# Tuning a helical minibinder for an anti-sigma factor antagonist

Target, an anti-sigma factor antagonist from Saccharopolyspora erythraea: MLANTPGTPQSETTRAPTGGVSGPTAGLPLRLRLDFTDPELAVLSASGELDALTTPALADLLWPRLMSKLSAIVVDLSGLRFLGVAGLELLVAANRYAQHRGIAFGVVNNTRTVDRALAAGGLDRTLVCYDSASEARAAVLTDGSGTSEAFVPQSRRAPVD

Starting minibinder, 82 residues: SRSRRERFRERIRAARRLFERMFEMPKRELKRISGDSPESREHRREILKDMKEFKKFFERYMKRLEREEEEREREEEEEEAR

Predicted complex (target, then binder):
């Protein structure tokens, strides 16, 4: 399944067609961490690539938390170098379900790659985004019910009306 | 447009795979609950209620995706006409 296209550093072994896949990113691992330091908050950190092959692993950690009695969930995407359609769909669905359950839902992101993916999926104005995990934790723990009035995230400053 | 329809189909497939996967967690939890005590019966009832709620949520979510696609198609057609 690895795409060994012209211009990639790997060997010239038999490979999939070269149709547009240029990187050695196919099948790269996604690393996940789940943090429950605060019992009312789950922080899920993802680094690597979030695509159709890897999204199920994040979903397996995320959905049980969405079905629990947590007050808040933070998904930290700052370690991602790729966010594909499957990952976007998970975030859209998770955000909608969190709203349905009254769970505060926030995303940590400080990269252009993820910014562009979120904008393409229509989530850049729908999700509450933070520059760092510490900012996200402080914000969601201040209220615990998704009403965050403590501060405005730096990357999410409100535009002038 | 053809590229937009392809992206929409990708979203639909991704959402369906996500739904199927997410339903497996409560199924496993149901199998893990043993006995017939009042506490076990209440726990099973809660899980079943959550599964029904999630299924309804998923159905609404899928309809929203379809509605959004229809709106984009209508806007595209109106722009092409005038």
């Amino acid at each position: 399944m690895l795409a060994n296209t012209p211009g990639t550093p790997q060997s010239e072994t038999t490979r999939a067609p070269t149709g547009g896949v240029s990187g050695p990113t196919a099948g790269l691992p996604l690393r996940l961490r789940l943090d429950f330091t605060d019992p009312e908050l789950a922080v899920l950190s993802a680094s690597g690539e979030l695509d159709a092959l890897t999204t199920p692993a994040l979903a397996d950690l995320l959905w049980p938390r969405l079905m629990s009695k947590l007050s808040a969930i933070v998904v930290d995407l700052s370690g991602l170098r790729f966010l594909g359609v499957a990952g976007l769909e998970l975030l859209v669905a998770a955000n909608r379900y969190a709203q349905h359950r009254g769970i505060a839902f926030g995303v940590v992101n400080n990269t252009r790659t993820v910014d562009r993916a979120l904008a393409a999926g229509g989530l850049d104005r729908t999700l509450v985004c933070y520059d760092s995990a510490s900012e996200a934790r402080a914000a969601v723990l201040t209220d615990g019910s998704g009403t965050s009035e403590a501060f405005v995230p730096q990357s999410r400053r409100a535009p002038v009306d | 447009s053809r590229s937009r329809r392809e992206r929409f189909r990708e979203r639909i497939r991704a959402a369906r795979r996500l739904f199927e996967r997410m339903f497996e967690m409560p199924k496993r939890e149901l199998k893990r609950i043993s006995g017939d005590s009042p506490e076990s019966r209440e726990h099973r009832r809660e899980i079943l209620k959550d599964m029904k709620e999630f299924k309804k949520f998923f159905e609404r979510y899928m309809k929203r995706l379809e509605r959004e696609e229809e709106e984009r198609e209508r806007e595209e057609e109106e722009e092409e006409a005038r």

The target site is mostly helical. It offers nonpolar and aromatic side chains, including W63, M67, V85, L90 and Y97, alongside charged D60, E89 and R96. Two binder helices lie against it.

All structures and outcomes here are computed by a model, and none is measured in an assay. Each step mutates the parent sequence, the best binder so far, and only improvements carry forward.

## 1. R11M, R17K, D50E, R60H

Binder R11 forms a salt bridge with target E89, while the other three residues only graze the target. What do these mutations do?

Prediction: The modelled interaction gets much weaker, with no reliable pose. Losing the salt bridge is a plausible cause, though it is not isolated.

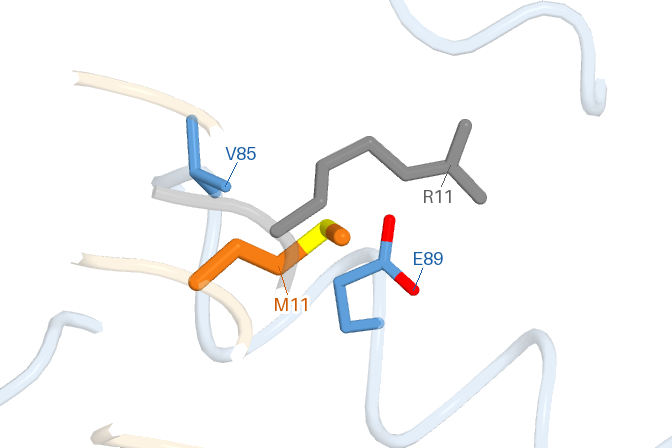
R11M beside target V85 and E89, with the old side chain gray, the new one orange and target residues blue. Throughout, dashed lines are the polar contacts of just the one model drawn; the text follows the consensus of the predictions, so the two can differ.

## 2. F57L

On binder helix 2, F57 rests against target R96 and Y97. Can leucine stand in?

Prediction: This is expected to reduce affinity sharply, and the binder's placement becomes uncertain. The flat ring probably covers these long side chains better than leucine can.

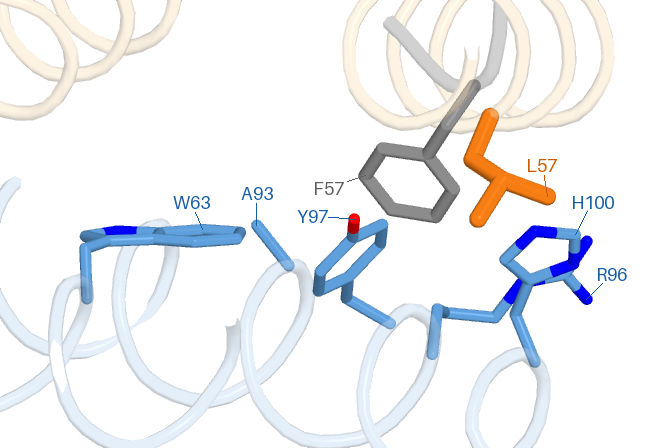
F57L overlaid on the parent pose, near target R96 and Y97.

## 3. D50Q, E53D, F57M, L65A

Binder F57 contacts target R96 and Y97, whereas binder D50, E53 and L65 make little or no contact. How does this combination fare?

Prediction: The predicted effect is strongly negative, and no dependable pose emerges. As in step 2, the missing ring is a likely contributor.

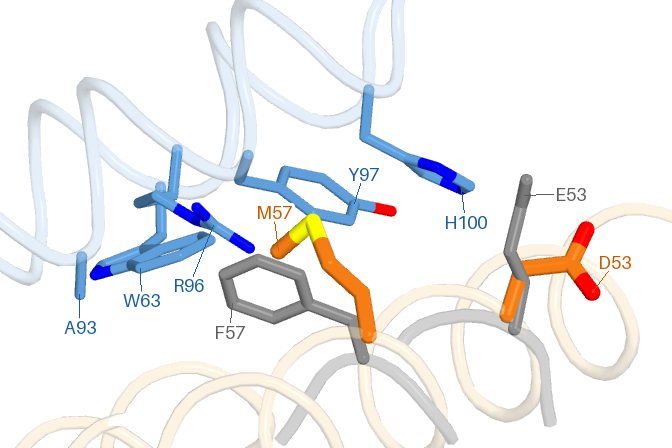
F57M and E53D overlaid on the parent pose, near target R96, Y97 and H100.

## 4. M22G, F57Q

Binder M22 meets target A59 and W63, and binder F57 meets target R96 and Y97. What happens with glycine and glutamine?

Prediction: The modelled interaction weakens greatly, leaving the pose unresolved. Both mutations remove nonpolar surface, and glycine may also loosen helix 1.

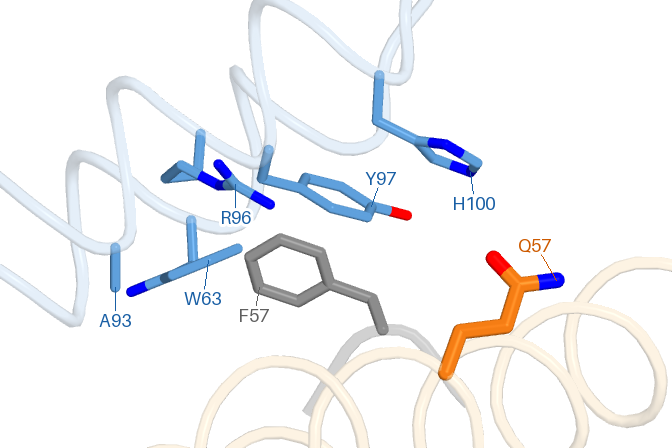
F57Q overlaid on the parent pose, near target R96 and Y97.

## 5. R21D, E53D

Binder R21 lies on target P56 and pairs with target D60; binder E53 has no lasting contact. Does aspartate suit these positions?

Prediction: Expected affinity falls steeply, with no trustworthy pose. R21D probably turns attraction to target D60 into repulsion.

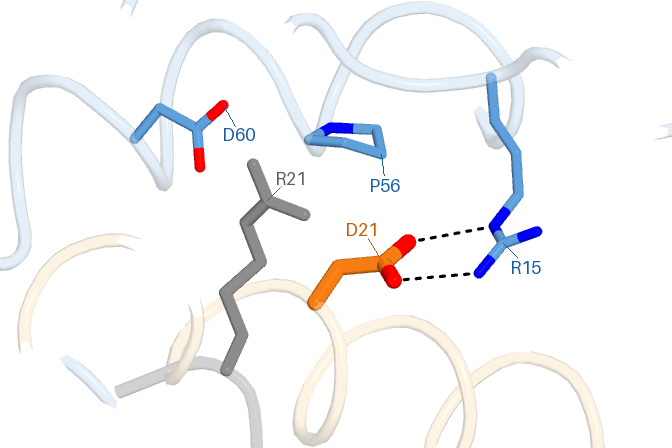
R21D beside target P56 and D60.

## 6. L18F, L65Q

Binder L18 sits against target W63 and L90, while binder L65 brushes target E89. What follows from a ring at 18 and an amide at 65?

Prediction: The predicted effect is heavily negative, and the binder cannot be placed reliably. Phenylalanine may crowd its neighbours, although L65Q could contribute.

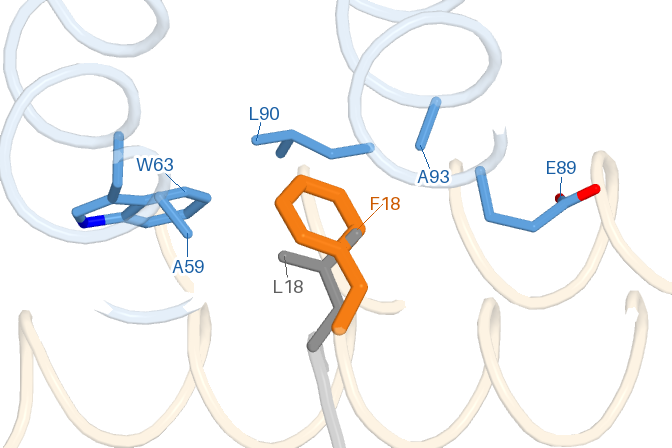
L18F among target W63, E89 and L90.

## 7. A15F, R17Y, M25A, D50Q

Binder A15 contacts target E89, binder M25 contacts target P64, and the other two residues are peripheral. How does redistributing bulk play out?

Prediction: The modelled interaction becomes far weaker, without a clear pose. Crowding at 15 or lost packing at 25 could be responsible.

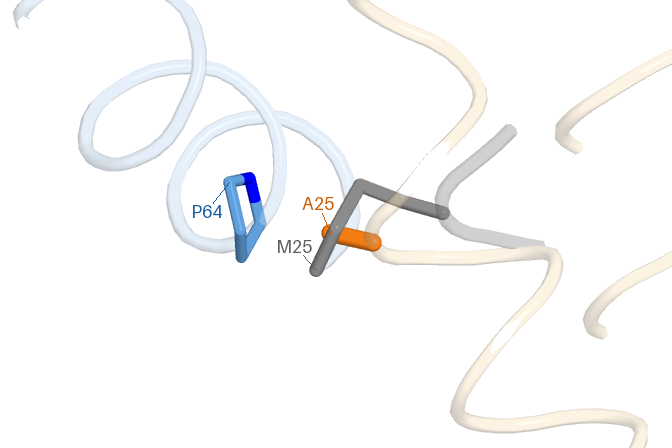
M25A beside target P64.

## 8. F54M

On binder helix 2, F54 touches target W63, M67 and Y97. Can methionine stand in?

Prediction: This is expected to enhance affinity greatly, and F54M enters the parent sequence. M54 keeps the contact with target W63, which binder F19 now also reaches. A flexible chain may let both helices settle around the tryptophan.

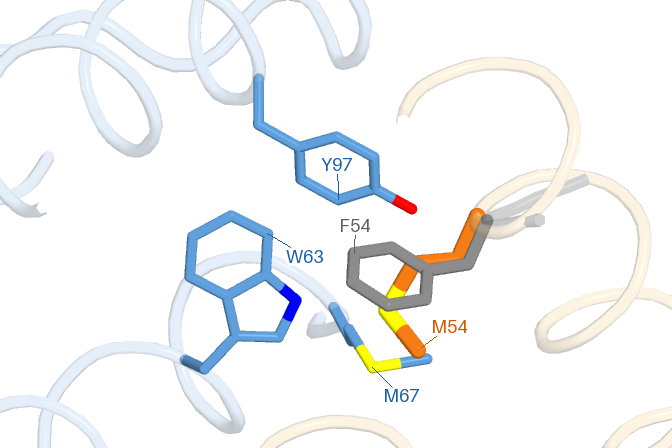
F54M near target W63, M67 and Y97, with the old binder overlaid on the new pose.

## 9. M25L

Binder M25 leans on target P64. What changes with leucine?

Prediction: The predicted effect is about neutral, so the parent sequence keeps M25. Leucine also reaches target P64, suggesting that either nonpolar chain serves.

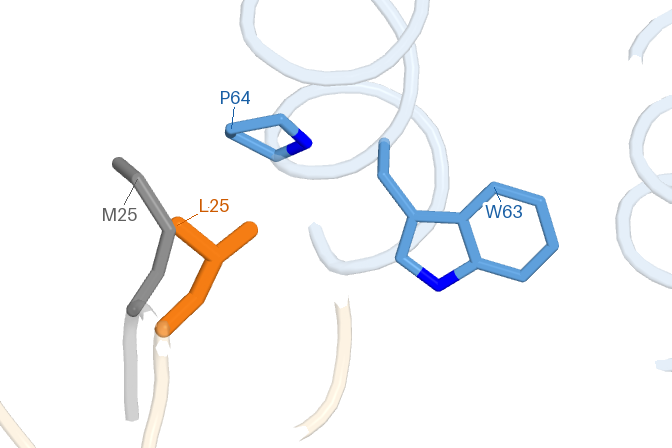
M25L beside target W63 and P64.

## 10. E46S

E46, on binder helix 2, makes no consistent target contact. Does serine make a difference?

Prediction: The modelled interaction gets much weaker. S46 makes no consistent contact either, so the contacts do not explain the result.

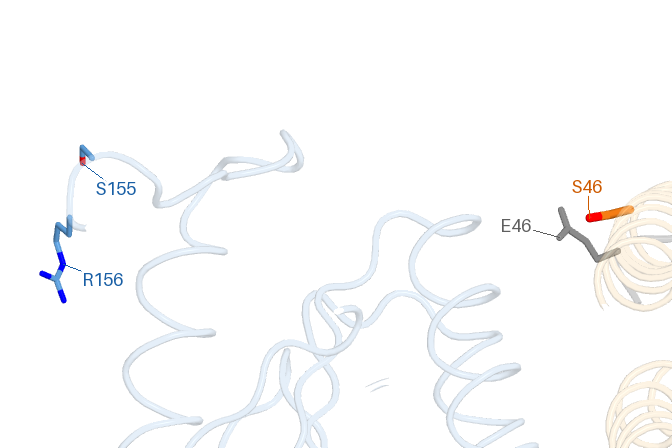
E46S with target S155 and R156.

## 11. L18I, R21K, E53Q, M54F

Binder L18 touches target L90, binder R21 pairs with target D60, and binder M54 meets target W63; binder E53 is marginal. What do these four mutations do?

Prediction: They are expected to reduce affinity greatly, and the pose is uncertain. Reversing step 8 probably hurts, and the shorter lysine may pair less well with target D60.

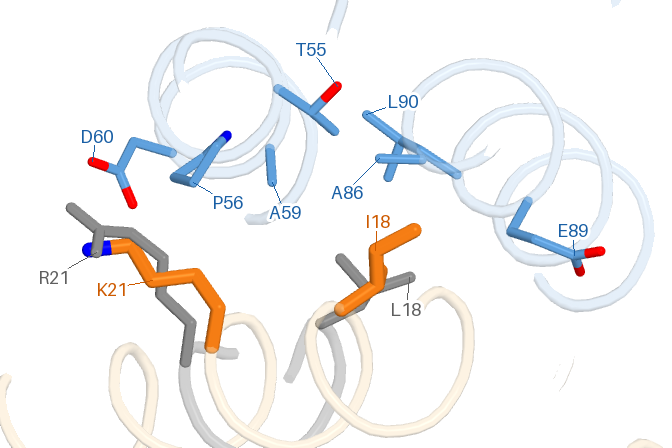
L18I and R21K near target P56, D60 and L90.

## 12. R7H, L18I, M22A, P26L

Along helix 1, binder L18 meets target L90 and binder M22 meets target A59 and W63; binder R7 and P26 lack stable contacts. How does the remodelled helix fare?

Prediction: The modelled interaction gets stronger, and all four mutations carry forward. H7 reaches target V85, I18 spans target W63, E89 and L90, and L26 meets target M67. Binder A22 and M25 both touch target W63. Packing along more of the helix may help, as may removing a helix-distorting proline, but no mutation is isolated.

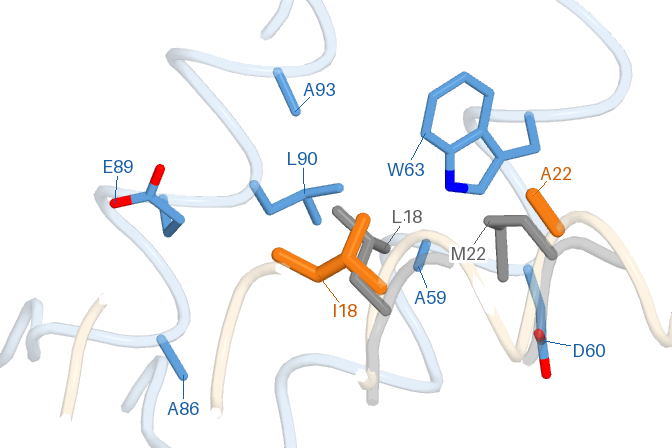
L18I and M22A near target A59, W63, E89 and L90.

## 13. M25V, L26V, E29W, H43V

Binder M25 covers target W63 and P64, and binder L26 touches target M67; binder E29 and H43 have no regular partner. What do three valines and a tryptophan bring?

Prediction: The predicted effect is negative. The pose shifts, W29 reaches target P64 and M67, and binder V26 and D50 touch target M67, but V25 loses target W63. That loss, or valine's low helix preference, may outweigh the gains.

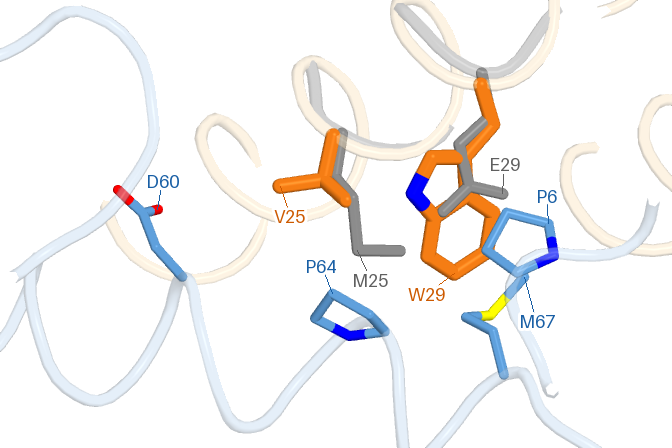
M25V and E29W near target P64 and M67, with the old binder overlaid on the new pose.

## 14. E46I, M54N, R60K, E68Q

Binder M54 now lies against target W63 and Y97; the other three residues make glancing contact at most. How does this set fare?

Prediction: Expected affinity drops sharply, with no reliable placement. Short, polar asparagine probably suits the aromatic patch poorly, although step 10 also implicates position 46.

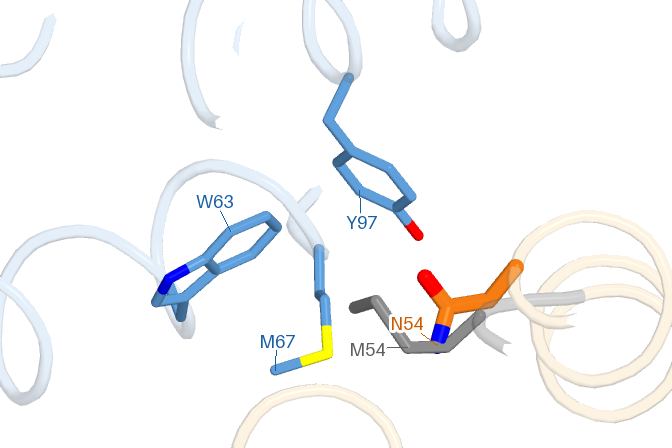
M54N beside target W63, M67 and Y97.

## 15. E10M, R16E

Binder E10 rests on target V85, and binder R16 has no persistent contact. What happens with methionine and glutamate?

Prediction: The predicted effect is positive, and both join the parent sequence. M10 stays on target V85, while binder R21 gains target A59 and binder D50 gains target M67. Methionine plausibly matches valine better than a charged group does, though E16 could act indirectly without contacting the target.

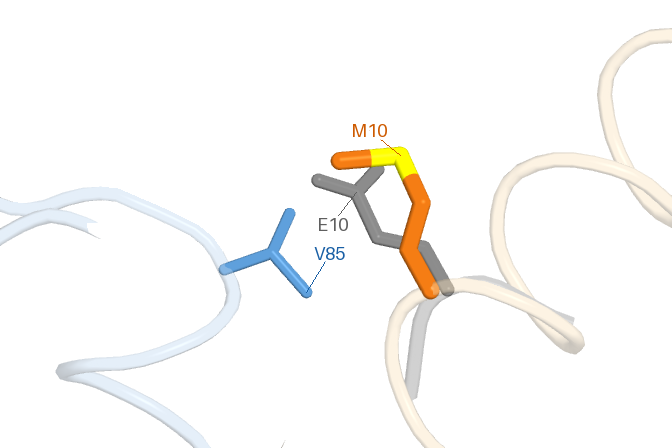
E10M beside target V85.

## 16. R11Y, R64K

Binder R11 forms a salt bridge with target E89, and binder R64 lies against the like-charged target R96. Can these arginines be replaced?

Prediction: The modelled interaction is far weaker, and its geometry uncertain. As in step 1, the lost salt bridge is a likely cause, but R11 never changes alone.

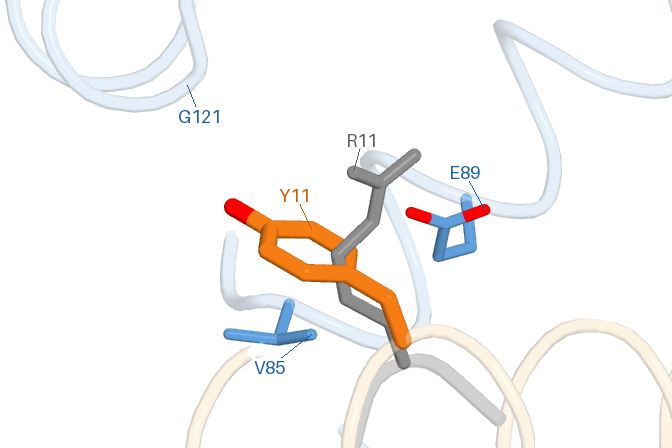
R11Y near target V85 and E89.

## 17. R21G, A22Q, M54F, F57L

Binder R21 pairs with target D60, binder A22 and M54 contact target W63, and binder F57 covers target R96, Y97 and H100. What if all four change?

Prediction: This is expected to reduce affinity severely, and no firm pose results. The outcome fits earlier hints about the salt bridge at 21, methionine at 54 and the ring at 57.

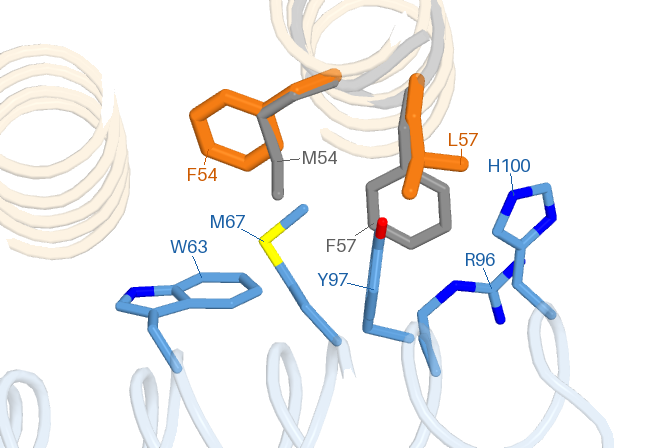
M54F and F57L overlaid on the parent pose, near target W63, R96 and Y97.

## 18. F19Y, E53A

Binder F19 touches target W63 and A93; binder E53 has no steady partner. What comes of adding a hydroxyl and trimming a side chain?

Prediction: The predicted effect is strongly negative. Y19 keeps target A93 but loses target W63, and the pose shifts. New contacts appear, including A53 with target H100, but binder M10 and R11 lose packing and binder I18 loses a backbone hydrogen bond to target W63. The hydroxyl may fit this nonpolar spot poorly, though E53A could contribute.

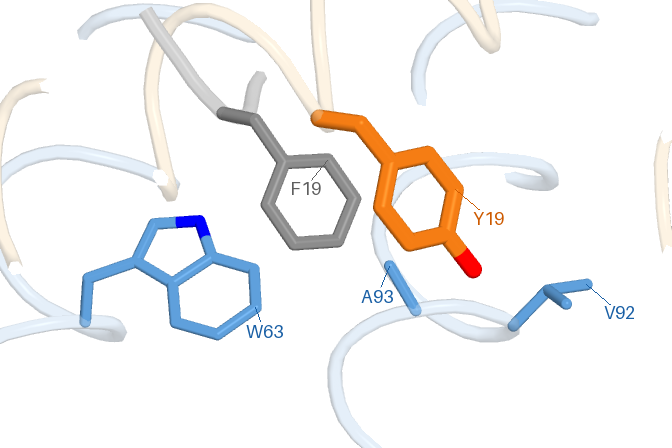
F19Y beside target W63, V92 and A93.

## What the predictions favor

The best design comes from step 15 and carries R7H, E10M, R16E, L18I, M22A, P26L and F54M. Its modelled interaction is far stronger than that of the starting binder, and its interface is confidently predicted.

Final sequence: SRSRREHFRMRIRAAERIFERAFEMLKRELKRISGDSPESREHRREILKDMKEMKKFFERYMKRLEREEEEREREEEEEEAR

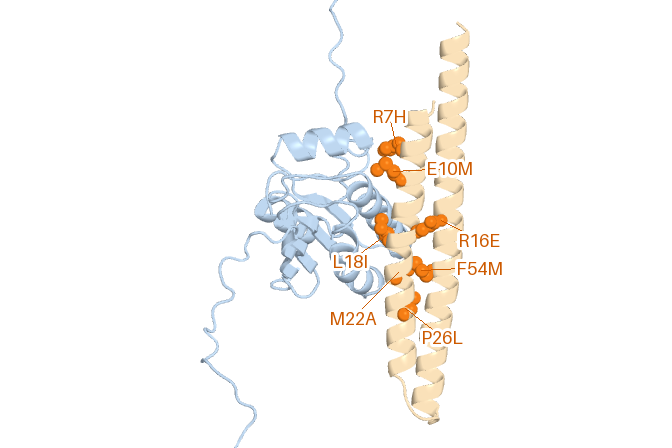
The final complex, with the target pale blue, the binder pale orange and mutated side chains as orange spheres.

The predictions favor nonpolar packing around target W63, supplied by binder I18, F19, A22, M25 and M54. Single mutations give the clearest support for flexible methionine at 54 and for phenylalanine at 57, against target R96 and Y97. Binder H7 and M10 extend the interface over target V85, and binder L26 reaches target M67.

They also favor arginines at 11 and 21, paired with target E89 and D60. Binder Y61 hydrogen-bonds to target E89 as well, but no step varies it.

The models disfavor serine in place of binder E46, for reasons the contacts do not show. Combined mutations suggest, less firmly, avoiding large rings at 15 and 18, short side chains at 25, polar groups at 19 and 54, and the loss of either salt bridge.